Scientist: What surface does this minibinder cover on its target, a bacterial ABM domain-containing protein?

The target sequence is: MASSLFRTRESPWTRRGPHRGCSTLSWNPHDRSGYSRGGLRHVGRYEGVTMLAMWVKVRVKPQLRQRFLEAIEVDALGSERDEPGCLRFNVLQDERDENVYYFYEVYEDQAALEAHRTMPHYAVWRAAADTLDGPAEATRCKTVFPAGRAYWAKP

The starting binder, 63 residues long, is: MDESQVETVIEQLIKFQNDPEYQKSVIKALFEIGQAKIFKKAYDELPDNIKKILKSILKELSK

Predicted structure:
Amino acid sequence: MASSLFRTRESPWTRRGPHRGCSTLSWNPHDRSGYSRGGLRHVGRYEGVTMLAMWVKVRVKPQLRQRFLEAIEVDALGSERDEPGCLRFNVLQDERDENVYYFYEVYEDQAALEAHRTMPHYAVWRAAADTLDGPAEATRCKTVFPAGRAYWAKP
Amino acid sequence: MDESQVETVIEQLIKFQNDPEYQKSVIKALFEIGQAKIFKKAYDELPDNIKKILKSILKELSK
């Protein structure tokens, strides 16, 4: 699927910095089931569900702001309404630069993010790429706090 | 495809009657992600100018 609407994706591996060693905390090399099924032992047991978040920064062409806002609203509201696996989709405007927006997107897992990219409301947003001044910048994240599925579940 | 997904797209297309290039881009993006079946469900509801754009894209794809 040619799904990349924007030239936003640096490898997630490089975005976290060169010394992201992470050897640290609850890693137990003997607990293979923790690694293969849930990641680190503490993560797999305590917070067996870690949500996938996307942090996206965009800059808008001011003269196309209205079309930008209408397109992302369709995507954001459609995602929360129609995608069981899209847990949050919030659009934020930078208080210091009205032409800069951030999207805070939270998905249940990778499969949910991939499903998002097949949705009609996503196509509406994808078609509005020309409203942007330069490429969108996306950062892939895991949730840390709050822990657990209950907080993240939709009402 | 449920009804809210169809309504969402159709309402967006209708809202931008004065921007046929954006309308075309939306329709193309739907084909690219495999969601053009929306238009089978909603064809009779489409304004004539949208039907025209859709037919033009279908010609391009049918080579």
């Amino acid at each position: 699927m040619a799904s990349s609407l924007f030239r936003t994706r640096e490898s997630p591996w490089t975005r976290r910095g060169p010394h992201r060693g992470c050897s640290t905390l609850s890693w137990n090399p003997h607990d293979r089931s923790g690694y293969s099924r849930g990641g680190l032992r503490h993560v797999g047991r305590y917070e067996g569900v870690t949500m996938l978040a996307m942090w996206v920064k965009v800059r808008v062409k001011p003269q196309l702001r209205q079309r930008f806002l209408e397109a992302i609203e369709v995507d954001a509201l459609g995602s929360e309404r129609d995608e069981p696996g899209c847990l949050r989709f919030n659009v934020l405007q930078d208080e210091r630069d009205e032409n800069v927006y951030y999207f805070y997107e939270v998905y249940e897992d990778q499969a949910a993010l991939e499903a998002h990219r097949t949705m009609p409301h996503y196509a509406v947003w994808r078609a509005a790429a020309d409203t942007l001044d330069g490429p969108a910048e996306a950062t892939r994240c895991k949730t840390v706090f709050p822990a657990g599925r209950a907080y993240w579940a939709k009402p | 495809m449920d009804e809210s997904q169809v309504e969402t797209v159709i309402e967006q297309l209708i809202k931008f009657q004065n921007d046929p290039e954006y309308q075309k881009s939306v329709i193309k993006a739907l084909f690219e992600i495999g969601q053009a079946k929306i238009f089978k469900k909603a064809y009779d509801e489409l304004p004539d100018n949208i039907k025209k754009i859709l037919k033009s894209i279908l010609k391009e794809l049918s080579k």

Colleague: It covers a mostly helical patch. The target's Pro120, Ala123, Val124, Ala127 and Ala128 form a nonpolar strip, accompanied by charged Arg67, Glu70, Arg81, Asp82 and Arg126. All structures and binding effects discussed here are computed, not measured.

Scientist: What do the binder mutations Gln5Tyr, Phe16Met and Ala29Gly do together?

Colleague: Their predicted effect is strongly negative. Originally, Gln5 and Phe16 in helix 1 touch target Pro120 and the Arg67/Glu70 pair, respectively, while Ala29 in helix 2 meets target Ala123. The variant has no reliable placement, and no single mutation can be blamed.

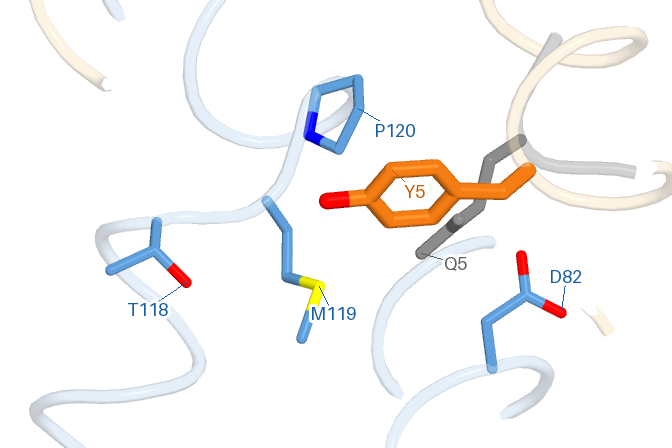
Gln5Tyr near target Asp82 and Pro120, with the old side chain gray, the new one orange and target residues blue. These views use one predicted model apiece and draw its polar contacts as dashes; the text counts only contacts that most of the models share.

Scientist: What about Gln12Gly, Asp19Ala and Tyr22Glu?

Colleague: That variant is far inferior to the start by the score, and its position is uncertain. It removes side chains that met the target: Gln12 at Val124, Asp19 at Arg67, and Tyr22 at Arg67, Ala127, Ala128 and the Val124 backbone.

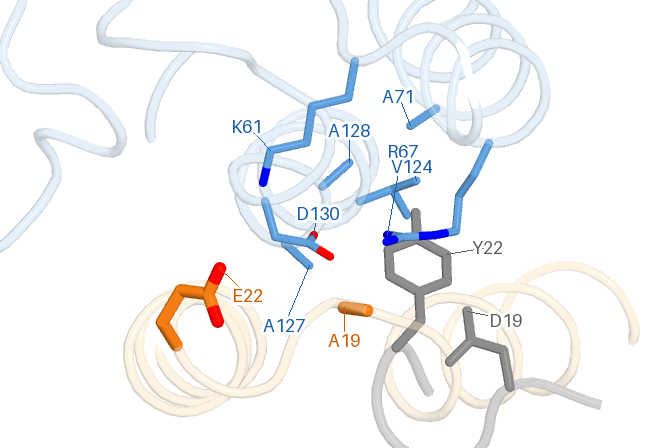
Tyr22Glu and Asp19Ala, overlaid on the earlier pose near target Arg67, Val124 and Ala127.

Scientist: And Gln5Asp alone?

Colleague: It is expected to reduce affinity sharply. Gln5 rests on target Pro120, but no dependable pose emerges with aspartate. Repulsion from nearby target Asp82 may contribute in this sequence.

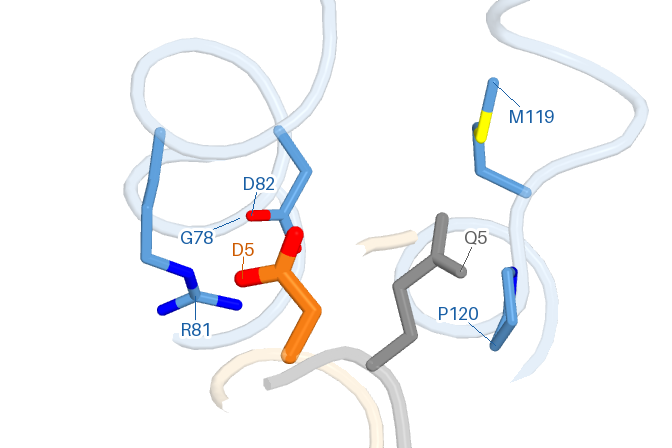
Gln5Asp, overlaid on the earlier pose near target Arg81, Asp82 and Pro120.

Scientist: What happens with Ile57Val, in helix 4?

Colleague: It is predicted to be harmless, though no improvement. Neither side chain makes lasting contact with the target, and isoleucine stays.

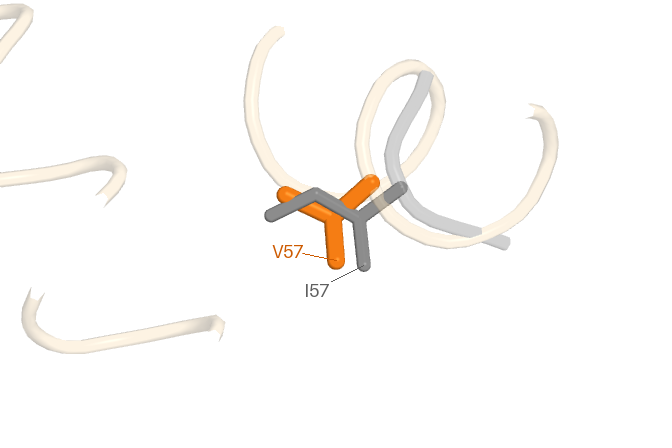
Ile57Val, with no target residue close enough to draw.

Scientist: How do Ser25Asp, Leu30Trp and Gln35His fare?

Colleague: They are predicted to be very harmful, leaving the binding arrangement unresolved. In the start, Ser25 meets target Ala127, Leu30 covers target Pro120 and Ala123, and Gln35 hydrogen-bonds to the target's Thr118 backbone. Tryptophan might crowd this patch, but its effect isn't isolated.

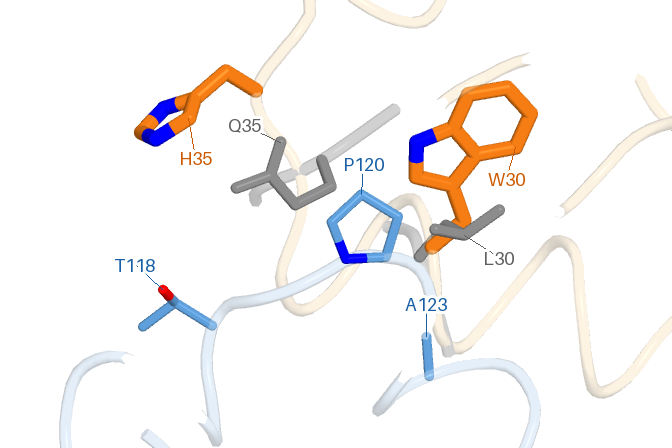
Gln35His and Leu30Trp, overlaid on the earlier pose near target Thr118, Pro120 and Ala123.

Scientist: And Met1Gln, at the binder's tip?

Colleague: Predicted affinity is essentially unchanged, so methionine stays. Its contact with target Pro120 disappears, but binder Asp2 also stops sitting near the like-charged target Asp82. These changes may cancel or simply matter little.

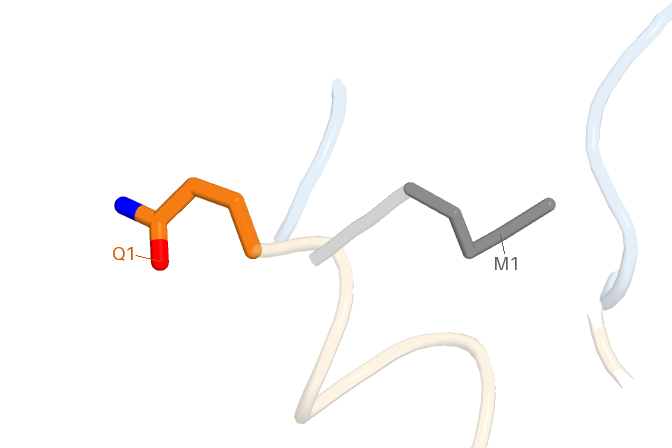
Met1Gln, with the old binder overlaid on the new pose and no target residue nearby.

Scientist: What does Gln5Leu do?

Colleague: It is inferior to the start by the score. Leucine keeps the contact with target Pro120 but also presses against Asp82, probably a poor partner for a nonpolar group. Binder Lys15 loses its salt bridge to target Glu70 too.

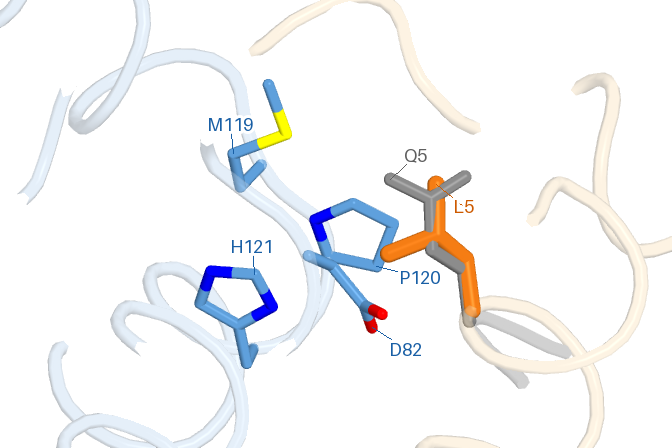
Gln5Leu beside target Asp82, Pro120 and His121.

Scientist: How about Gln12Thr, in helix 1?

Colleague: This is expected to enhance affinity greatly, and the variant becomes the current lead. Both residues lie against target Val124, where the shorter, branched threonine may fit more snugly. The contacts alone don't explain the gain, especially as binder Met1 leaves target Pro120 and binder Lys15 loses its salt bridge.

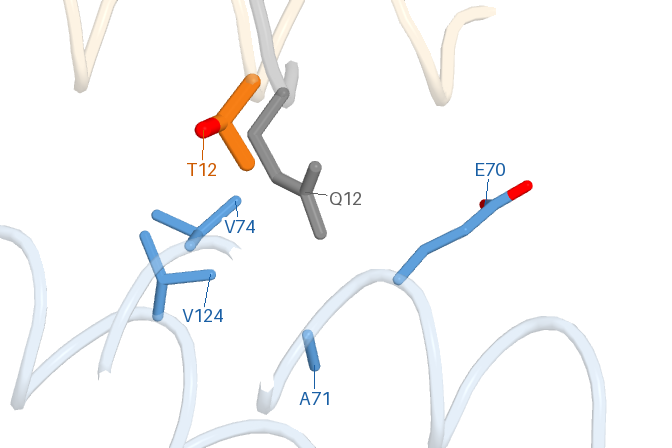
Gln12Thr among target Glu70, Ala71, Val74 and Val124.

Scientist: On that lead, what does Phe16Lys do?

Colleague: The predicted effect is strongly negative, with no trustworthy pose. Phenylalanine lies against target Arg67 and Glu70. Lysine presumably sacrifices that broad packing surface while bringing positive charge near the arginine.

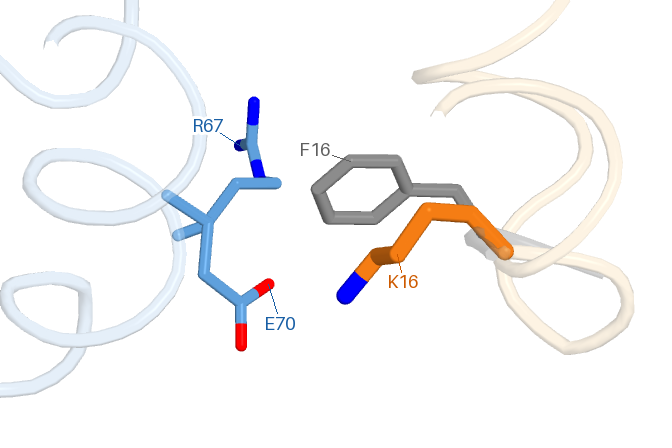
Phe16Lys, overlaid on the earlier pose beside target Arg67 and Glu70.

Scientist: And Asp19Lys, in the loop after helix 1?

Colleague: It is far inferior to the current lead by the score. Aspartate forms a salt bridge with target Arg67, whereas lysine finds no stable partner, suggesting that the negative charge matters. Binder Ser25 also loses touch with target Ala127.

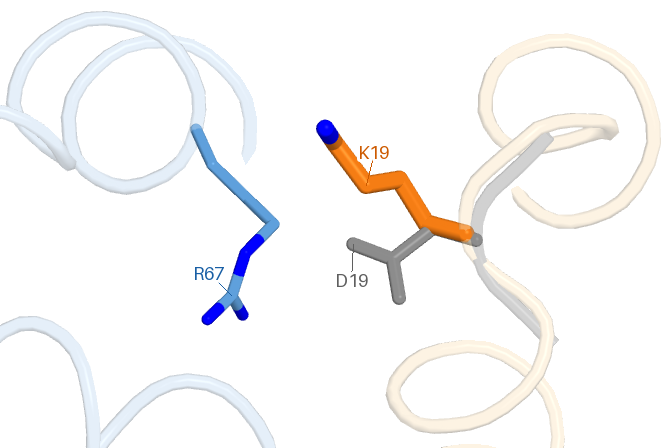
Asp19Lys near target Arg67.

Scientist: What about Thr12Val, Lys15Met and Asp19Met together?

Colleague: They are expected to reduce affinity substantially. In the lead, these positions meet target Val124, Glu70 and Arg67, respectively, but the variant cannot be placed reliably. Losing the Arg67 salt bridge is one plausible cause.

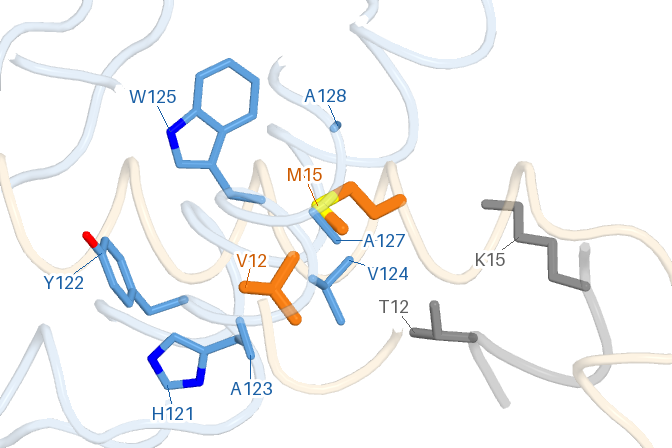
Thr12Val and Lys15Met, overlaid on the earlier pose with target His121, Val124 and Ala127.

Scientist: What comes of Glu32Arg, in helix 2?

Colleague: It is predicted to be very harmful. Glutamate lies against target Arg126 and forms a salt bridge with it. Arginine puts like charges together, probably turning attraction into repulsion.

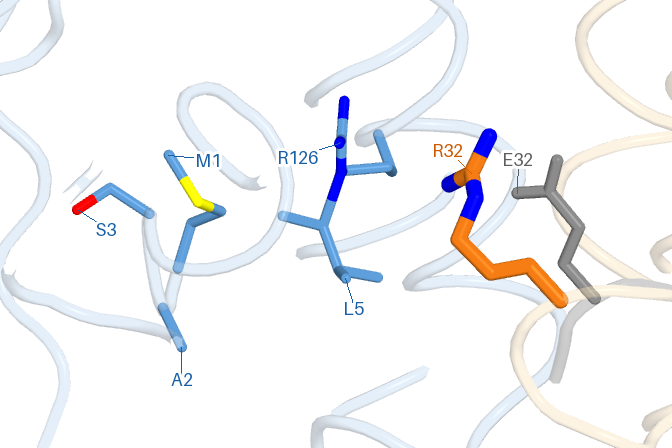
Glu32Arg near target Arg126, Met1 and Leu5.

Scientist: And Tyr22Phe, Glu32Lys and Ile38Val?

Colleague: By the score, this combination is far inferior. Phe22 keeps the ring contacts but lacks the hydrogen bond to the target's Val124 backbone, and Lys32 brings positive charge beside target Arg126. Binder Val38 and Val26 also lose contact with target Pro120 and Val124, respectively. Any of these could contribute.

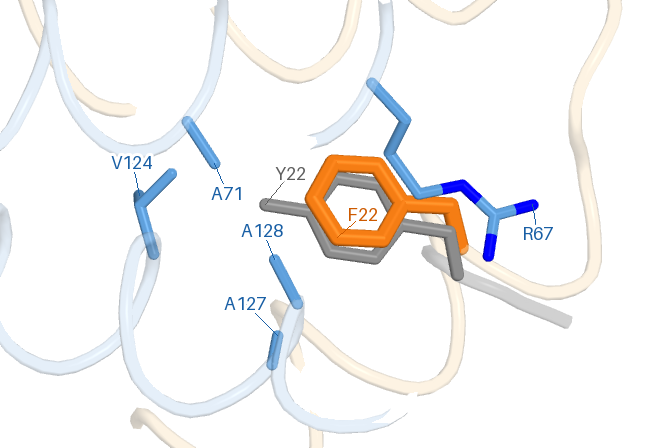
Tyr22Phe among target Arg67, Val124, Ala127 and Ala128.

Scientist: How do Gln5Asp, Glu7Gln and Glu32Asp fare?

Colleague: Together they are predicted to be helpful, and all join Thr12 in the current lead. Asp32 keeps the salt bridge to target Arg126, while position 7 has no persistent target contact either way. Asp5 touches target Pro120 but sits near like-charged Asp82, and binder Ile38 loses its Pro120 contact. These contacts don't explain the improvement. Since Gln5Asp alone is predicted to harm the starting design, its effect seems to depend on the surrounding sequence.

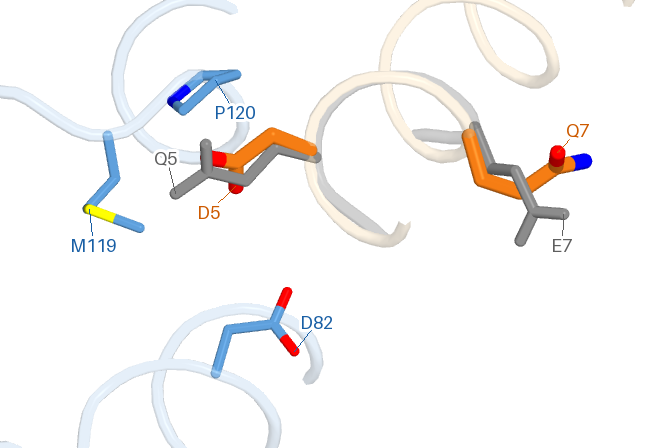
Gln5Asp and Glu7Gln with target Asp82, Met119 and Pro120.

Scientist: What does Tyr22Phe do by itself on this lead?

Colleague: A large reduction in affinity is expected. The ring still meets target Arg67, Ala127 and Ala128, and binder Ile38 regains target Pro120. However, the hydrogen bond to the target's Val124 backbone is gone, which suggests that tyrosine's hydroxyl is an important anchor.

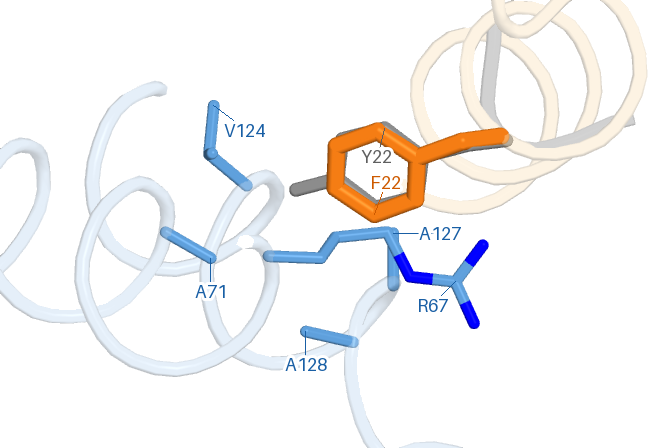
Tyr22Phe beside target Arg67, Ala71, Val124 and Ala128.

Scientist: And Thr12Gln, Asp32Glu and Ile57Val?

Colleague: The predicted effect is strongly negative, so the lead stands. Positions 12 and 32 keep their target partners, Val124 and Arg126, and position 57 stays off the interface. Binder Thr8 loses target His121, although Asp5 gains bonds to target Arg81 and His121, and Ser4 settles against Arg81. Losing Thr12 is a likely cause given its earlier benefit, but this variant doesn't isolate it.

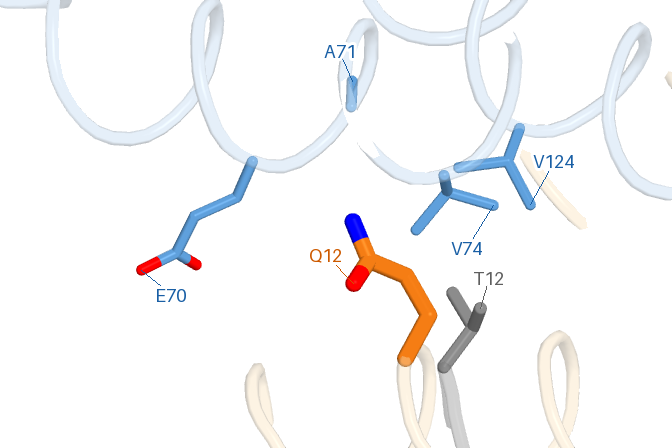
Thr12Gln among target Glu70, Ala71, Val74 and Val124.

Scientist: Which design is best overall?

Colleague: The one carrying Gln5Asp, Glu7Gln, Gln12Thr and Glu32Asp, which is far superior to the start by the score and has a confidently modelled interface.

Its sequence is: MDESDVQTVIETLIKFQNDPEYQKSVIKALFDIGQAKIFKKAYDELPDNIKKILKSILKELSK

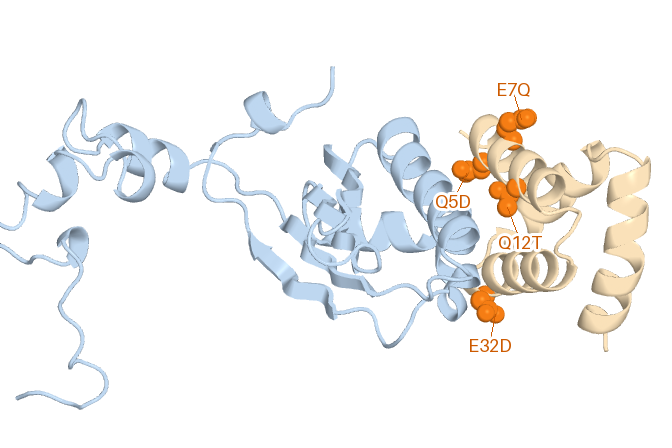
The final complex, with the target pale blue, the binder pale orange and side chains that differ from the start as orange spheres.

Scientist: So what does this target want from a binder?

Colleague: The predictions favor threonine at binder position 12 against target Val124, tyrosine at 22 to reach that residue's backbone, and phenylalanine at 16 across target Arg67 and Glu70. They also favor acidic side chains at 19 and 32, facing target Arg67 and Arg126. Binder Val26, Ala29, Leu30 and Ile33 cover the nonpolar strip and Gln35 bonds to the target's Thr118 backbone, though none is tested alone.

The changes to avoid are positive charge at 16, 19 or 32 and loss of the Tyr22 hydroxyl. Position 5 needs care: leucine is disfavored, and aspartate is favored only alongside the other retained mutations.